# Changes to a nanobody against a DNA methyltransferase domain

The target was a methylated-DNA-[protein]-cysteine S-methyltransferase DNA binding domain-containing protein from the Terrabacteria group.

Target sequence, possibly a single domain: MNGTFHSVYEIVARIPEGKVATYGQIAQMLGKPRGARLVGWAMRAAPEHLDLPCHRVINRLGEMAPDYVFGGAHIQRALLEGEGVTFDRHGRVNMERHRWIG

Starting nanobody, numbered sequentially along the chain: EVQLVESGGGLVQAGESLRLSCAASGSISDINLIGWYRQPPGKQREGVAAILRNGKTSYAESVKGRFAISKANAKNTVYLQMNSLRPEDTAVYYCKVFKGNRQYWGQGTQVTVSS

All structures and binding changes described here were computed predictions, not measurements.

Mutant 1. The change was Asn101Pro in the binder's CDR3, where the asparagine had hydrogen-bonded to target Arg56. Carrying it, the modelled complex appeared less stable than the starting one, which remained the working design. No reliable binding pose emerged. Proline has a short reach and restricts the backbone, so it may have suited this loop poorly.

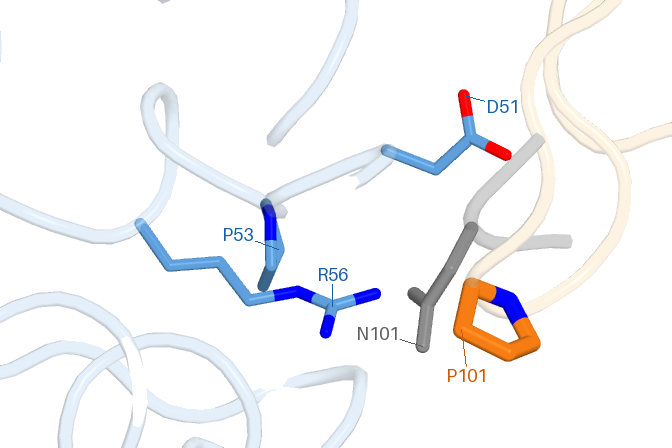
Asn101Pro near target Asp51, Pro53 and Arg56, with the old side chain in gray, the new one in orange and target residues in blue. Here and below, any dashes link polar atoms that lie close in one sampled model; the description keeps to bonds found in a majority of the models.

Mutant 2. Leu33Tyr replaced a CDR1 leucine that had rested against Ala78 and Leu79 on a target helix. The variant was predicted to bind worse and was dropped. Its placement on the target was uncertain, but a long phenolic side chain may have been too bulky for this small nonpolar patch.

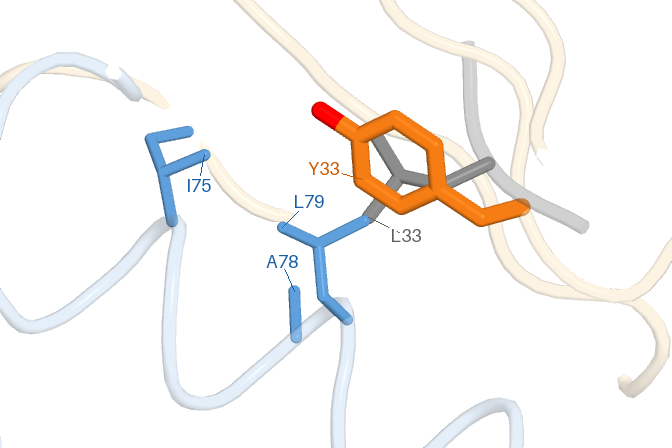
Leu33Tyr beside target Ile75, Ala78 and Leu79.

Mutant 3. Leu33Tyr/Leu52Phe/Tyr59Trp combined the CDR1 tyrosine with larger rings in CDR2. Binder Leu33 had met target Ala78 and Leu79, binder Leu52 had covered Ala78, Glu81 and Gly82, and binder Tyr59 had grazed His74. With these in place, the binder was expected to bind worse, and none was kept. There was no dependable pose to inspect. Leu33Tyr had already been unfavorable alone, so the other changes could not be judged.

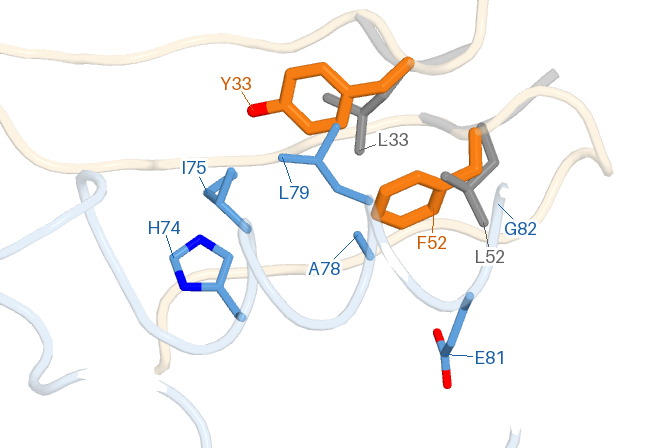
Leu52Phe and Leu33Tyr, overlaid on the working design's pose, near target Ala78, Leu79, Glu81 and Gly82.

Mutant 4. Ser58Leu altered a CDR2 serine that had only brushed target His74 and Ala78. The predicted complex appeared less stable, and the serine stayed. The binder could not be placed with confidence. Leucine may have needed more room than the helix left here, and it also lacked serine's hydrogen-bonding hydroxyl.

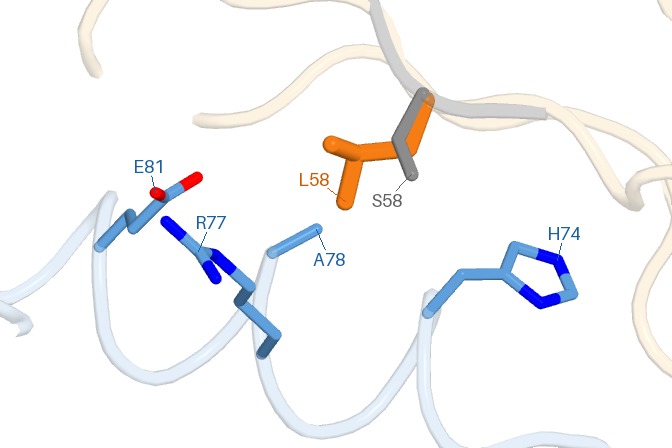
Ser58Leu, overlaid on the working design's pose, near target His74, Arg77, Ala78 and Glu81.

Mutant 5. Gln103Arg changed a CDR3 glutamine that had made slight contact with Asp51 and Leu52 in a target loop. The variant was a keeper, predicted to bind better, and became the working design. The arginine hydrogen-bonded to target His55 and the backbone of target Leu52, while binder Lys96 gained a salt bridge to target Glu48. A longer, positively charged hydrogen-bond donor probably suited this acidic region.

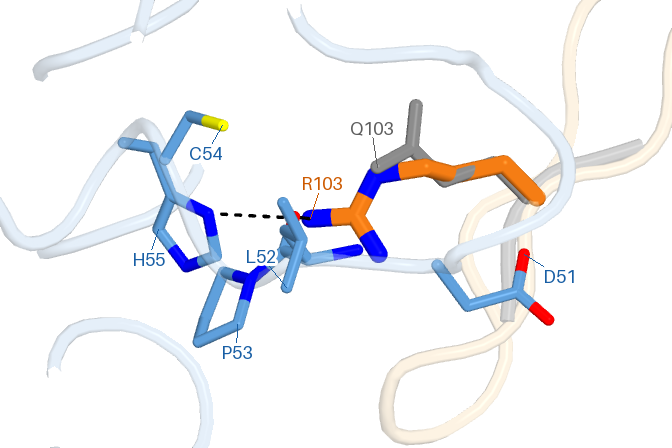
Gln103Arg beside target Asp51, Leu52 and His55.

Mutant 6. Ser58Pro returned to the CDR2 serine at the edge of target His74 and Ala78. With proline in place, predicted binding was far worse, and the change was discarded. No trustworthy pose was obtained. Proline removes the backbone NH as well as the hydroxyl, and it may have distorted the strand facing the helix.

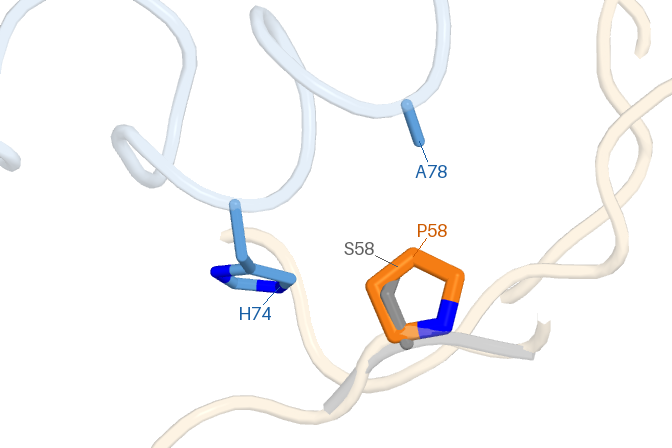
Ser58Pro, overlaid on the working design's pose, near target His74 and Ala78.

Mutant 7. Leu52Ile changed the binder's CDR2 leucine, which in the current working design lay against target Ala78 alone. The modelled complex appeared more stable, and the isoleucine joined Arg103 in the working design. It reached target Glu81 and Gly82 as well as Ala78. A side chain branching close to the backbone may have fitted the shallow surface left by alanine and glycine. The gain came despite binder Lys56 approaching the like-charged target Arg77.

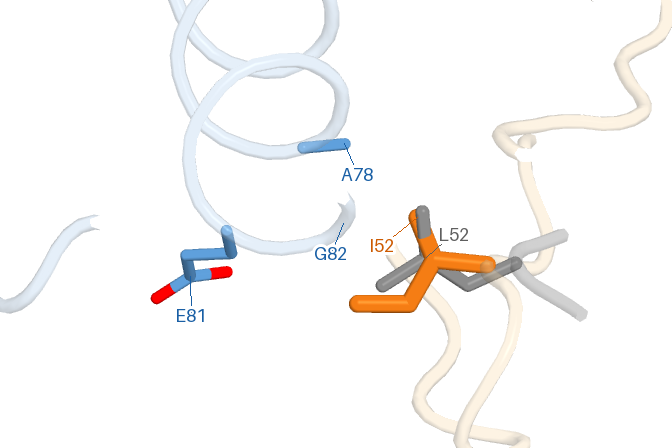
Leu52Ile beside target Ala78, Glu81 and Gly82.

Mutant 8. Arg102Tyr replaced a CDR3 arginine that had formed a salt bridge with target Asp51. The variant was set aside, with weaker predicted binding. The tyrosine hardly reached Asp51, and binder Arg103 also lost the salt bridge it had by then made to that residue. The aspartate apparently favored a positive partner over a neutral ring.

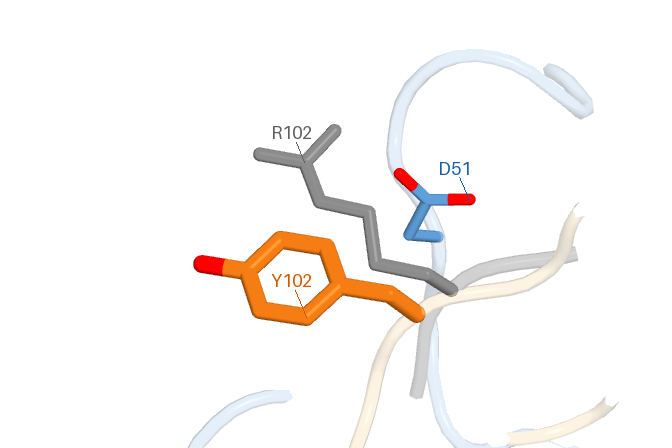
Arg102Tyr beside target Asp51.

Mutant 9. Leu33Val/Ile52Phe/Arg103Gln altered all three CDRs. Binder Leu33 had contacted target Ala78 and Leu79, and binder Ile52 had covered Ala78, Glu81 and Gly82. Binder Arg103 had leaned on Glu48, paired with Asp51 and hydrogen-bonded to the backbone of target Leu52. With these changes, the binder was expected to bind far worse, and the working design stood. No convincing pose was found. Undoing the favorable Gln103Arg probably contributed, but the effects could not be separated.

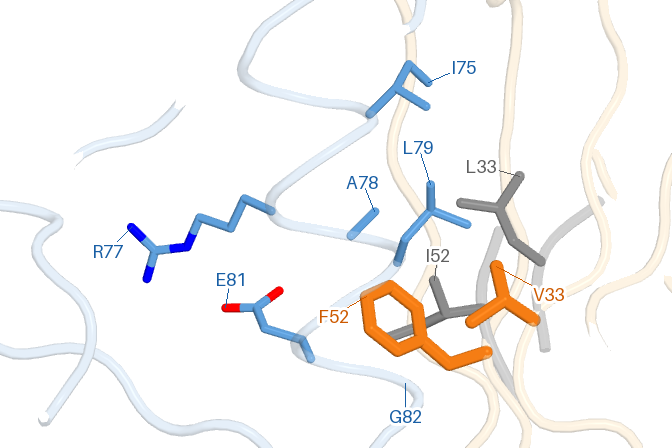
Ile52Phe and Leu33Val near target Ala78, Leu79, Glu81 and Gly82.

Mutant 10. Asn101Leu revisited the CDR3 asparagine hydrogen-bonded to target Arg56. Carrying leucine, the predicted complex appeared more stable, and the change entered the working design. The hydrogen bond disappeared, and the leucine settled against target Asp51 and Pro53. Nonpolar contact with the proline ring seemed to be worth more, which suggested that losing the Arg56 bond had not by itself explained mutant 1.

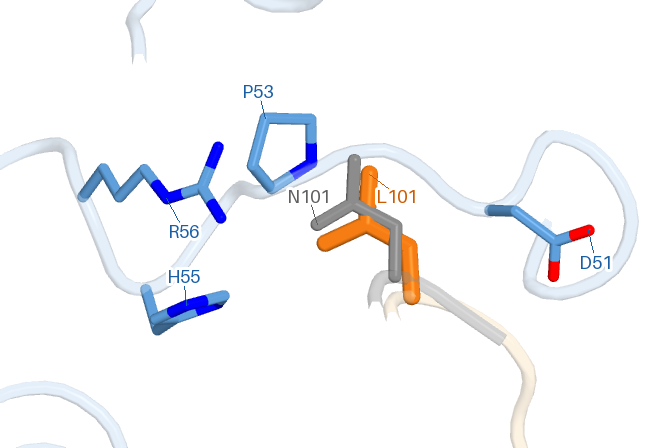
Asn101Leu near target Asp51, Pro53 and Arg56.

Mutant 11. Arg53Lys exchanged a CDR2 arginine that had formed a salt bridge with Glu17 in a target loop. The prediction showed essentially no gain and no loss, so the arginine stayed. The lysine kept the charge but held no persistent contact with the target. The salt bridge therefore seemed to contribute little.

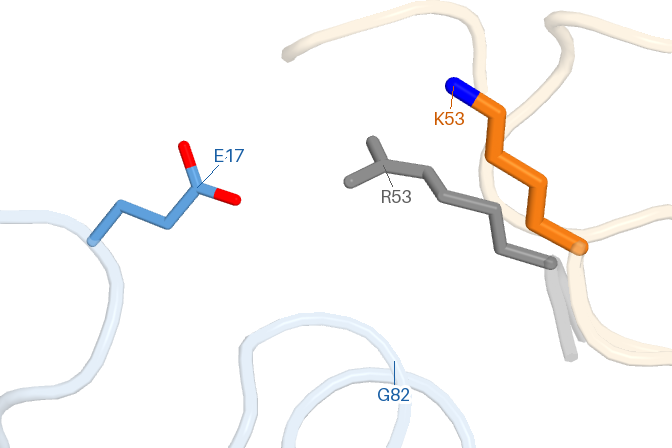
Arg53Lys near target Glu17 and Gly82.

Mutant 12. Ile52Val shortened the CDR2 side chain lying over target Ala78, Glu81 and Gly82. With valine in place, the binder was expected to bind about the same, and the isoleucine was retained. Valine kept Ala78 and Gly82. Binder Asn54 and Ser58 gained hydrogen bonds to the backbone of target Glu81 and His74, respectively, and binder Phe98 met target His55. Against this, binder Leu33 left target Ala78, and binder Lys96 and Arg103 lost their salt bridges to Glu48 and Asp51. The gains and losses may have cancelled.

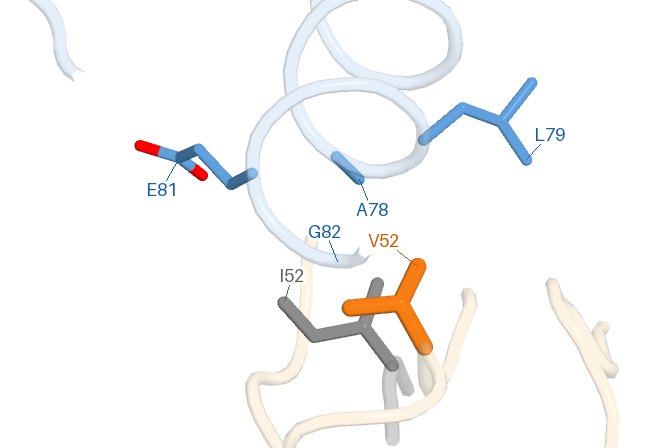
Ile52Val beside target Ala78, Glu81 and Gly82.

Mutant 13. Arg103Phe replaced the CDR3 arginine that had engaged target Glu48, Asp51 and the Leu52 backbone. The modelled complex appeared far less stable, and the arginine stayed. The ring lay against target Leu79 instead, and binder Lys96 and Trp105 both lost their bonds to target Glu48. Binder Tyr37 gained a hydrogen bond to the target Phe70 backbone and binder Phe98 reached His55, but these apparently could not compensate. As in mutant 5, the acidic region seemed to favor a charged donor.

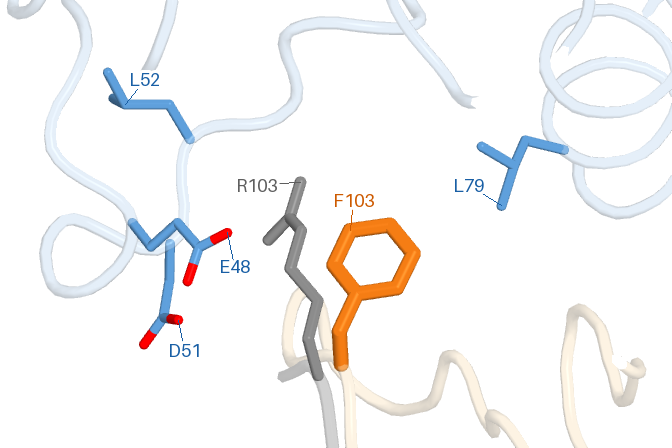
Arg103Phe near target Glu48, Asp51, Leu52 and Leu79.

Mutant 14. Arg53Lys/Ser58Thr/Leu101Pro spanned CDR2 and CDR3. Binder Arg53 had paired with target Glu17, Ser58 had skimmed His74 and Ala78, and Leu101 had rested on Asp51 and Pro53. The variant was dropped, as it was predicted to bind worse. The lysine only grazed target Gly82, the threonine touched as lightly as the serine had, and the proline kept just a faint contact with Asp51. Binder Phe98 gained target His55, but binder Tyr37 lost Ile75, and Lys96 and Arg103 lost Glu48. Proline was a plausible cause, given mutant 1, although this combination did not isolate it.

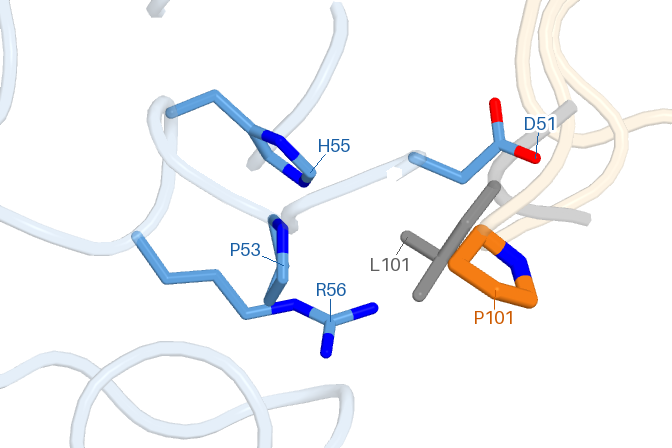
Leu101Pro near target Asp51, Pro53, His55 and Arg56.

Mutant 15. Ile52Val/Arg53Lys/Phe98Leu combined changes in CDR2 and CDR3. Binder Ile52 had covered target Ala78, Glu81 and Gly82, Arg53 had paired with Glu17, and Phe98 had lain against Leu79. With these in place, the binder was expected to bind better, and all three entered the working design. Valine held target Ala78 and Gly82, lysine bridged to Glu17 and touched Gly82, and leucine scarcely reached Leu79. Binder Asn54 also met Gly82, and the Asn54 and Ser58 hydrogen bonds of mutant 12 returned. Binder Leu33 lost target Ala78, Tyr37 lost Ile75, and Lys96 lost Glu48. CDR2 may have seated better on the helix, but no single change could be credited: the first two had been neutral alone, and Phe98Leu was never tried separately.

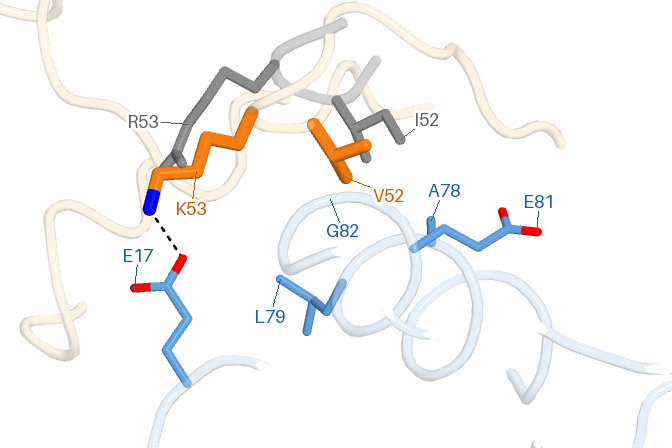
Ile52Val and Arg53Lys near target Glu17, Ala78, Glu81 and Gly82.

Mutant 16. Leu101Pro, now on its own, replaced the CDR3 leucine resting on target Asp51 and Pro53. The predicted complex appeared less stable, and the leucine was kept. Proline lost Pro53 and barely reached Asp51. Binder Arg103 regained a salt bridge to that aspartate, while binder Arg102 no longer lay closely against it. Proline had now fared worse than both asparagine and leucine here, probably because of its short reach and constrained backbone.

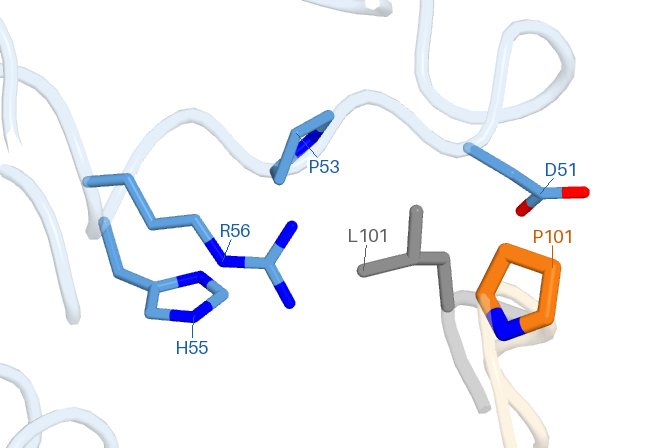
Leu101Pro beside target Asp51 and Pro53.

The best design was mutant 15, which differed from the start by Leu52Val/Arg53Lys/Phe98Leu/Asn101Leu/Gln103Arg. It was predicted to bind far better than the starting nanobody, with a confidently modelled interface.

Final sequence: EVQLVESGGGLVQAGESLRLSCAASGSISDINLIGWYRQPPGKQREGVAAIVKNGKTSYAESVKGRFAISKANAKNTVYLQMNSLRPEDTAVYYCKVLKGLRRYWGQGTQVTVSS

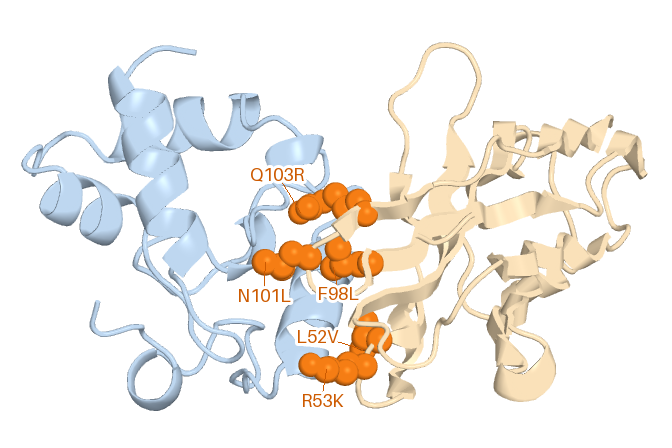
The whole final complex, with the target in pale blue, the binder in pale orange and the side chains that differ from the start as orange spheres.

Around target Glu48, Asp51 and Pro53, the predictions favored positive charge next to a nonpolar side chain. Binder Arg102 paired with Asp51, Arg103 engaged Glu48 and the target Leu52 backbone, and Leu101 covered Pro53. Framework Trp105 added a hydrogen bond to Glu48.

Along the target helix from His74 to Gly82, they favored compact side chains: leucine at binder position 33 against Leu79, and isoleucine or valine at 52 against Ala78 and Gly82. Binder Asn54 and Ser58 supplied hydrogen bonds to the target backbone, and framework Gly47 bonded to Gly71 and His74. Binder position 53 accepted either arginine or lysine near target Glu17.

The predictions argued against aromatic replacements for binder Arg102 or Arg103, proline at 58 or 101, leucine at 58 and tyrosine at 33. Phenylalanine at 52 appeared only in unfavorable combinations, so the evidence against it was weaker.